# Shaping a nanobody against a Bacillales PD(D/E)XK endonuclease domain

A helical leucine lay at the heart of the site, where a hydrophobic surface met the edge of a strand. It belonged to the target, a PD(D/E)XK endonuclease domain-containing protein from Bacillales. All structures and binding outcomes here were computed, and none was tested by experiment.

Target sequence: MAHETITKGRHSELLAQTALLANGWSVAEPIAPEPFDLVARAPGTTEWRRIQIKSARVRDDRKDQVVCNARKNNGKPYEISDCDLFIAVLNGEVFMFENREITEYWVGVDLIDTKWTRLSTGIESLKTIESGADN

Starting nanobody: EVQLVESGGGLVQPGRSLTLSCAASGFTVSSSIMGWYRQAPGKQRELVAAINRSGTVYADSVKGRFTISRDNAKNSIYLQMNSLRPEDTALYYCAAFVRRGGDNPGYWGQGTQVTVSS

This is the structural model for those sequences.
């Protein structure tokens, strides 16, 4: 089976970073190669979570189902030691869910907001610019 | 202090172009994630385009018509809006996600109105 290129990786990463930041998360990228793409900390918490960013799609043969392929290059699932969370980018929308050490994550379109955490709403939490802010 | 100052909005006819500008101070645009958001009456604020050190992203509704760009010397970003449509009517905000210690707070400008009307 041919490996897909990672040509979407840069756009998906920027969307994911923007969505996390807009929802009040702190975000950092590893300097050296790691089995995860970034680390992020939810607002009001101290724990940094290791995150892998993946594409998701609506199945052509099952229009009510979304699939996120979370296989490593060797075909195996990401282990808990590799990452804590996945971010799935679906048609410009950003969703987050826990790593369960499986190769594919499926959800019905009607259940996606119940099963996965959407990161594209609530951006009103960004600070309004005020005079006198510290450097 | 962080400041974001948008300009370039206005009233234009469908099919015309506008260029929005956002002048930033208090941080370096080249090391930040910056973007343009818009909010139409009665709708949630939505991402239009974003830019970081090495890439750009666009909302599907504007791909091929809008271009985000950065001028590091002027510490500014721009949004070139071509082939404008009535549905592009919105208040357009510059946004910056600025690293400060262990956090990455986001900042909005005051916004610039774009109205596309026959």
């Amino acid at each position: 089976m041919a490996h897909e290129t990672i040509t979407k990786g840069r756009h998906s990463e920027l969307l994911a970073q923007t969505a996390l930041l807009a929802n009040g998360w702190s975000v950092a990228e590893p300097i050296a190669p790691e089995p995860f793409d970034l680390v992020a900390r939810a607002p009001g918490t101290t724990e940094w979570r290791r995150i892998q960013i993946k594409s998701a799609r609506v199945r052509d043969d099952r229009k009510d189902q979304v699939v996120c392929n979370a296989r490593k290059n060797n075909g195996k699932p990401y282990e808990i030691s590799d990452c804590d969370l996945f971010i799935a980018v679906l048609n410009g929308e950003v969703f987050m869910f826990e790593n369960r050490e499986i190769t594919e994550y499926w959800v019905g379109v009607d259940l996606i907001d119940t099963k996965w955490t959407r990161l594209s709403t609530g951006i009103e939490s960004l600070k309004t610019i005020e005079s006198g802010a510290d450097n | 202090e962080v400041q974001l100052v948008e300009s370039g909005g206005g009233l234009v006819q469908p099919g015309r172009s506008l260029t929005l500008s956002c002048a930033a101070s208090g941080f370096t645009v080249s090391s930040s994630i910056m973007g343009w958001y818009r909010q139409a009456p009665g709708k949630q604020r939505e991402l239009v385009a974003a830019i970081n050190r090495s890439g750009t992203v666009y909302a599907d509704s504007v791909k091929g018509r809008f271009t985000i760009s950065r001028d590091n010397a002027k510490n500014s970003i721009y949004l070139q809006m071509n082939s404008l449509r009535p549905e592009d009517t919105a208040l357009y905000y510059c946004a910056a996600f600025v690293r400060r210690g262990g956090d990455n707070p986001g900042y909005w400008g005051q916004g610039t109105q774009v109205t596309v009307s026959s």

Residues are numbered sequentially along each chain, without an antibody scheme. That leucine, target Leu21, was covered by the binder's CDR3. CDR2 rested on target Leu14 and Leu15, while the end of CDR3 and the adjoining framework ran along target Leu126 to Ile129. Each round altered the working design, meaning the best one so far.

## Round 1: G106I

The G106I variant was predicted to engage the target less strongly than the starting design. In CDR3, Gly106 had made a backbone hydrogen bond with target Lys127. Isoleucine left no reliable pose, perhaps because a branched side chain disfavored the backbone shape needed for that pairing.

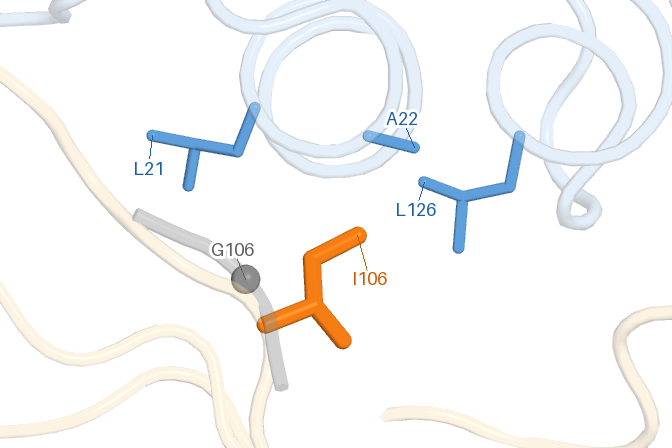
G106I, with the old side chain gray, the new one orange, and target Leu21, Ala22 and Leu126 blue. Each close-up shows one of several predicted models, with close polar atoms joined by dashes; some don't hold up in repeat predictions, and the text doesn't count them.

## Round 2: A50M

With A50M, binding was expected to be poorer. Ala50 of CDR2 had sat against target Leu14, and the variant could not be placed confidently. Methionine is also hydrophobic, but may have been too long for the space.

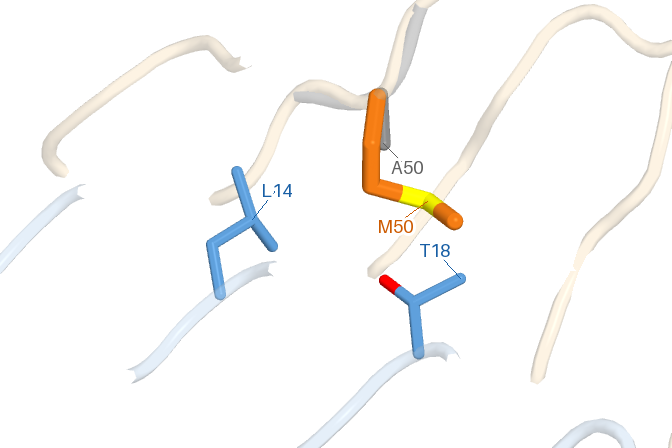
A50M laid onto the earlier pose, beside target Leu14 and Thr18.

## Round 3: P105Y

The takeaway for P105Y was that predicted binding deteriorated. Pro105 in CDR3 had no stable target contact, and the variant's pose was uncertain, so contacts did not explain the loss.

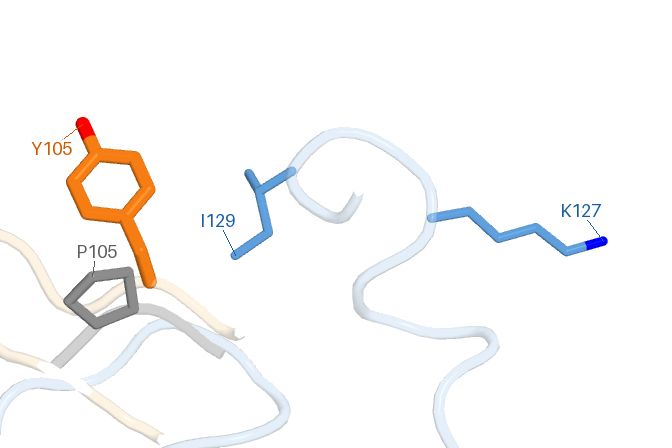
P105Y with target Lys127 and Ile129.

## Round 4: T56L and V57F

The variant carrying T56L and V57F bound less strongly in the model than the working design. In CDR2, Thr56 had formed a backbone hydrogen bond to target His11, and Val57 had touched target Leu14 and Leu15. No dependable pose emerged. Crowding against the helix was plausible, but neither change could be blamed alone.

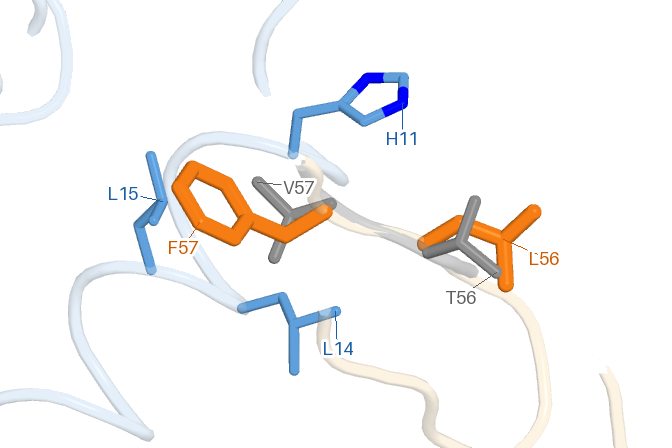
T56L and V57F laid onto the earlier pose, with target His11, Leu14 and Leu15.

## Round 5: N104M

Making N104M was predicted to weaken binding. Asn104 in CDR3 had rested on target Leu21 and hydrogen-bonded to the backbone of target Val27. Methionine's side chain cannot donate such a bond, which may explain why the variant found no convincing placement.

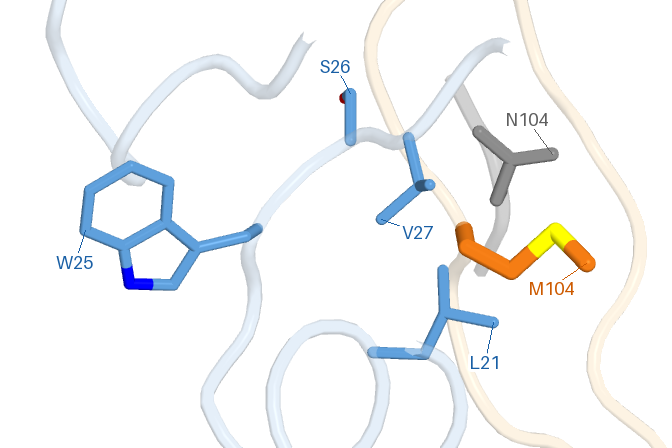
N104M laid onto the earlier pose, near target Leu21, Ser26 and Val27.

## Round 6: N52Y

For N52Y, computed binding deteriorated. Asn52 of CDR2 had lain against target Leu14, whereas tyrosine left the pose unresolved. This again suggested limited room between CDR2 and the helix.

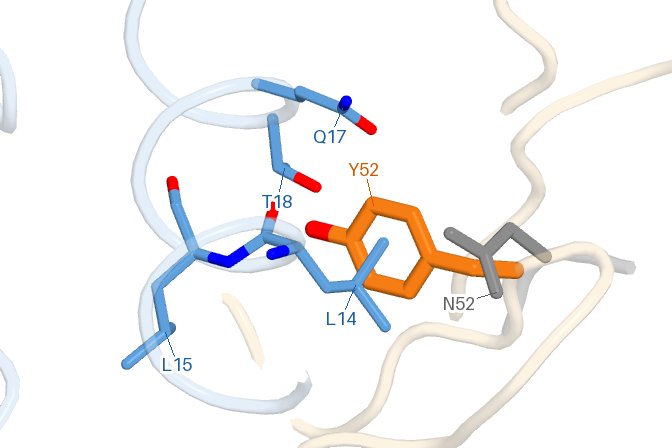
N52Y laid onto the earlier pose, with target Leu14, Leu15, Gln17 and Thr18.

## Round 7: N104F

The N104F variant was modelled as engaging less strongly than the working design, and its pose was unreliable. Phenylalanine could in principle cover target Leu21 but, like methionine, offered no side-chain donor for target Val27. Hydrophobic bulk alone seemed insufficient.

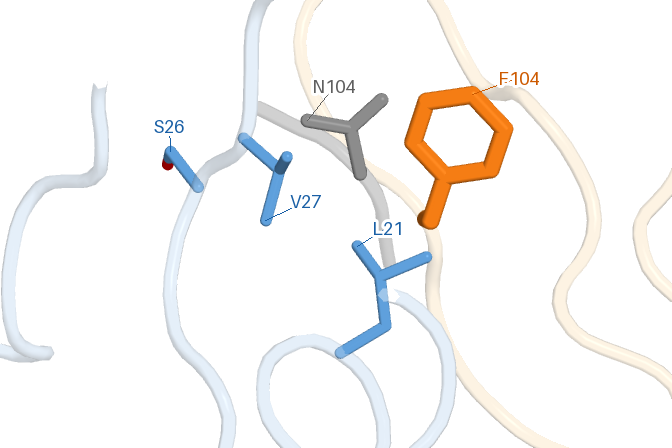
N104F with target Leu21, Ser26 and Val27.

## Round 8: F97W

With F97W, poorer binding was expected. Phe97 in CDR3 had nestled among target Leu21, Ala22 and Leu126. Tryptophan gave no trustworthy pose, possibly because its larger ring system overfilled this hydrophobic patch.

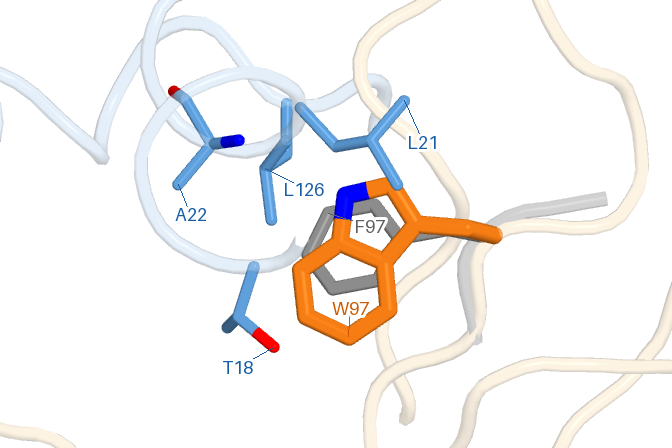
F97W laid onto the earlier pose, among target Thr18, Leu21, Ala22 and Leu126.

## Round 9: P105Q

The takeaway for P105Q was that predicted binding improved. Where proline had made no lasting contact, glutamine just grazed target Lys127. Elsewhere, binder Gln44 met target Thr121, and binder Ser54 lost its hydrogen bond to target Arg10.

Since tyrosine had fared worse, removing proline was not enough. A flexible polar side chain may have suited the loop, although so light a contact explained little. P105Q entered the working design.

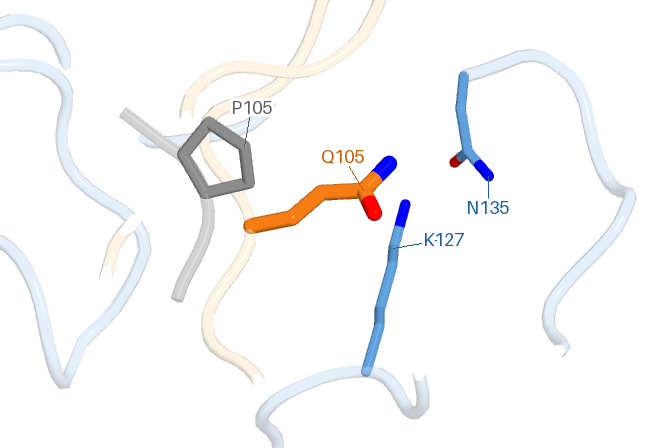
P105Q with target Lys127 and Asn135.

## Round 10: Y107H

The Y107H variant was predicted to hold the target less strongly than the new working design. Tyr107, at the end of CDR3, had leaned on target Ile129. Histidine yielded no secure pose, and its smaller, more polar ring was probably a poorer partner for isoleucine.

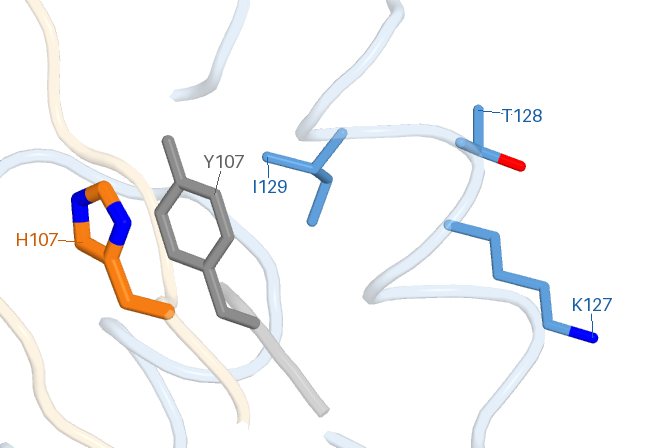
Y107H with target Lys127, Thr128 and Ile129.

## Round 11: R99W

With R99W, binding was expected to be better. Arg99 in CDR3 had lacked a steady partner, whereas tryptophan lay against target Ser26 and Trp48. Hydrogen bonds from binder Gly102 to target Arg41 and binder Asp103 to target Ser26, both seen at the start, returned. Binder Asn104 gained one to the backbone of target Leu21, while Gln44 left target Thr121.

The ring may have steadied the loop, and removing a positive charge near target Arg41 may also have helped. R99W was carried forward.

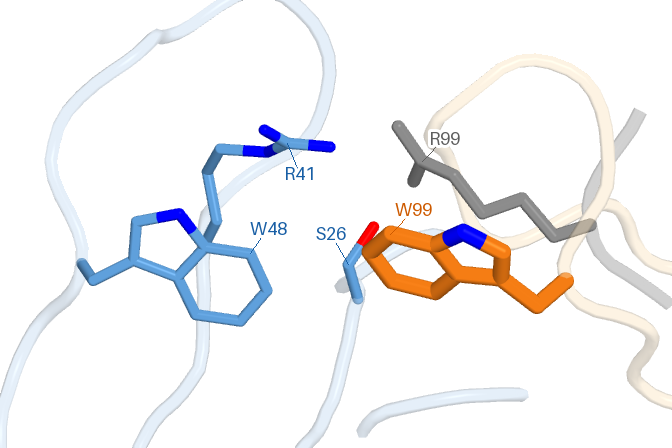
R99W with target Ser26, Arg41 and Trp48.

## Round 12: I33F and W99L

For I33F with W99L, predicted binding deteriorated sharply. Ile33 in CDR1 had been touching target Leu21, and Trp99 had covered target Ser26 and Trp48. The variant had no credible pose, and this round could not separate added bulk in CDR1 from the lost ring in CDR3.

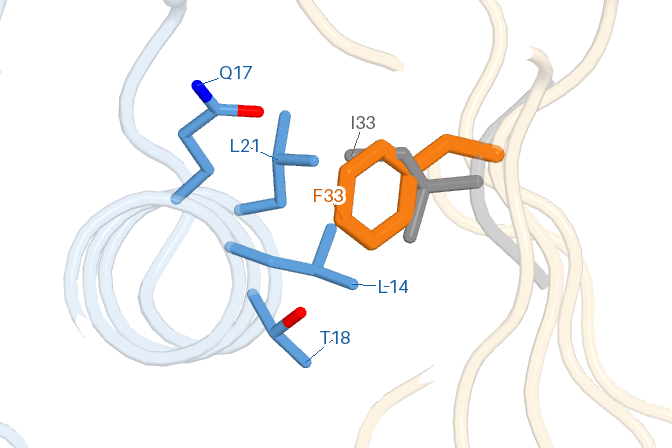
I33F with target Leu14, Gln17, Thr18 and Leu21.

## Round 13: V57L and F97M

The variant with V57L and F97M was computed to engage far less strongly than the working design. Val57 had fitted against target His11, Leu14 and Leu15, and Phe97 against target Leu21 and Ala22. Both replacements were hydrophobic, yet the pose became uncertain, suggesting that shape mattered at one or both positions.

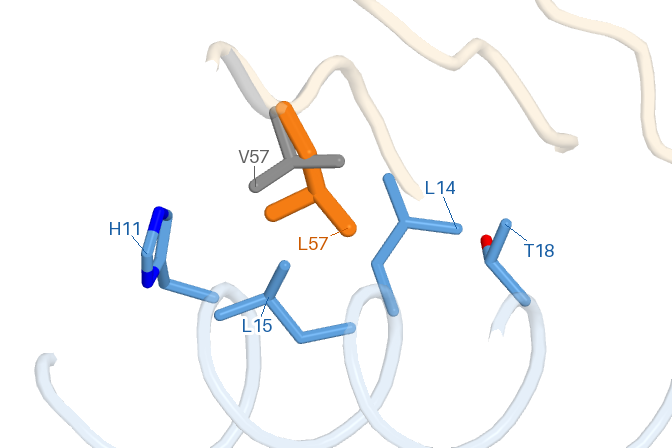
V57L laid onto the earlier pose, with target His11, Leu14, Leu15 and Thr18.

## Round 14: I33F

With I33F alone, binding was expected to be far poorer. Isoleucine had touched target Leu21, and phenylalanine also reached Leu14, Gln17 and Thr18, but binder Asn52 lost its hold on target Leu14. The ring may have gained its contacts by disturbing CDR2. This change sufficed for a large loss, leaving the effect of W99L unknown.

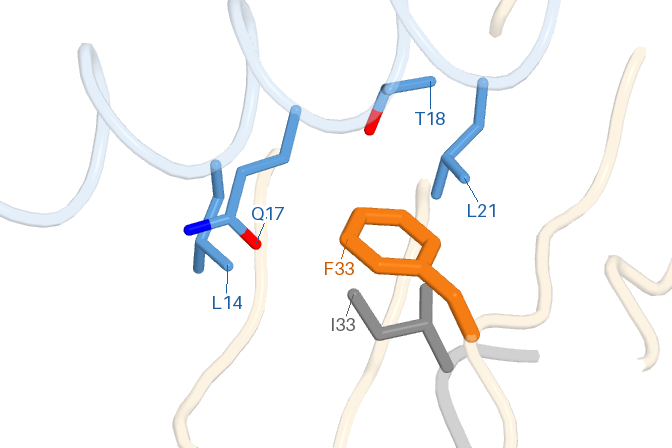
I33F beside target Leu14, Gln17, Thr18 and Leu21.

## Round 15: S32N and N104W

The takeaway for S32N with N104W was that modelled binding improved. Position 32 in CDR1 made no stable contact before or after. Asn104 had touched target Leu21 and Ser26, with hydrogen bonds to Leu21, Trp25 and Ser26. Trp104 covered target Leu21, Ser26 and Val27 and hydrogen-bonded to the Val27 backbone. Unlike methionine and phenylalanine, tryptophan shares asparagine's ability to donate a side-chain hydrogen bond. This offered a plausible explanation, although N104W was never tested alone.

Elsewhere, binder Gln44 met target Thr121, Asp60 met target Asn91, and Gly106 regained its backbone bond with target Lys127. Binder Leu47, Trp99 and Gly102 lost contacts with target Thr18, Trp48 and Arg41, respectively. Both changes were kept.

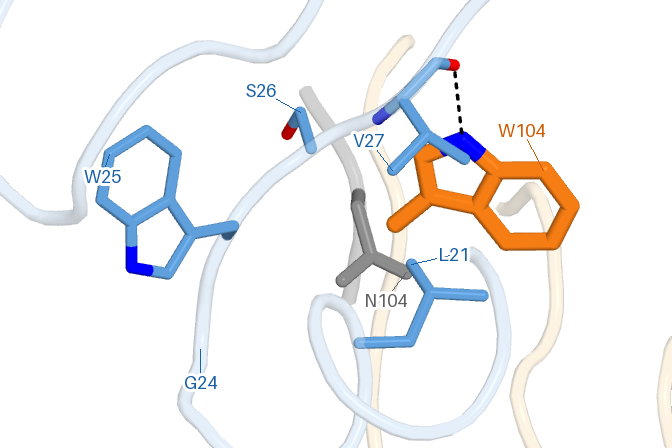
N104W with target Leu21, Trp25, Ser26 and Val27.

## Round 16: G55L

The G55L variant was predicted to engage far less strongly than the working design. Gly55 in CDR2 had only brushed target Leu14, while leucine pressed on Arg10, His11 and Leu14. Binder Tyr37 and Arg45 replaced Gln44 at target Thr121, Leu47 replaced Ala50 at target Thr18, and Trp108 lost its hydrogen bond to target Ile123. These distant shifts suggested that the added bulk had tilted the binder.

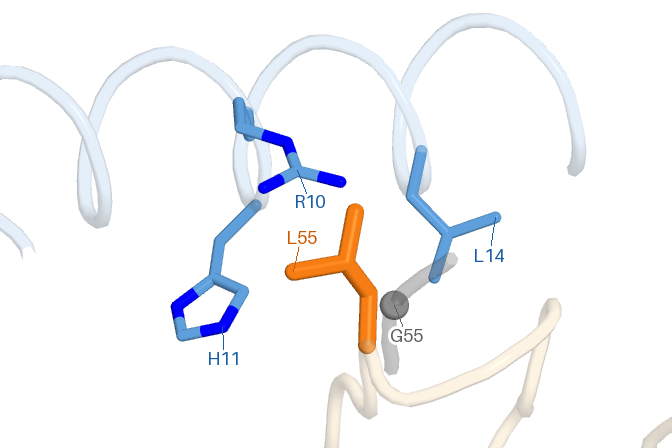
G55L with target Arg10, His11 and Leu14.

## The resulting design

The best design came from round 15 and carried S32N, R99W, N104W and P105Q. Its predicted binding was far better than the start's, with a moderately confident interface.

Final nanobody: EVQLVESGGGLVQPGRSLTLSCAASGFTVSSNIMGWYRQAPGKQRELVAAINRSGTVYADSVKGRFTISRDNAKNSIYLQMNSLRPEDTALYYCAAFVWRGGDWQGYWGQGTQVTVSS

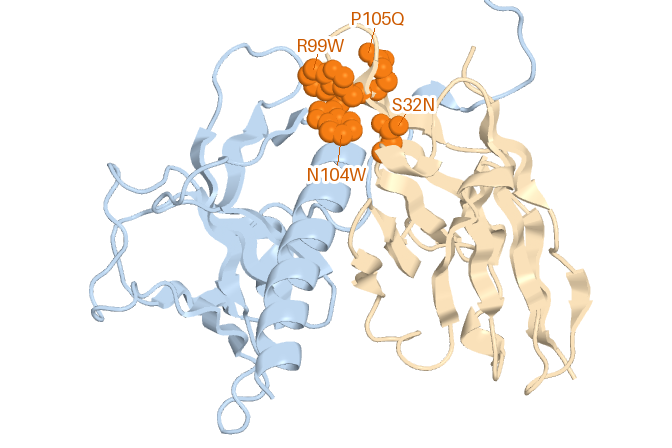
The final complex, with the target pale blue, the binder pale orange and the side chains that differ from the start as orange spheres.

## What this target wants

Along the target helix from His11 to Ala22, the predictions favored compact binder residues (Ile33, Ala50, Asn52, Gly55 and Val57), with Phe97 over target Leu21 and Ala22.

At the target's strand edge, they favored a residue at binder position 104 that could both pack and donate a hydrogen bond, beside Asp103, which paired with target Ser26 and Arg41. Glutamine at binder position 105 and tryptophan at 99 helped when introduced, though neither held a firm contact in the final complex. Binder Gly106, Tyr107 and Trp108 secured target Ile123 to Ile129 through backbone bonds and aromatic packing.

The predictions argued against enlarging helix-facing residues, removing the donor at 104, adding a branched side chain at 106 or shrinking the ring at 107. A larger side chain could touch more of this target and still give a poorer design.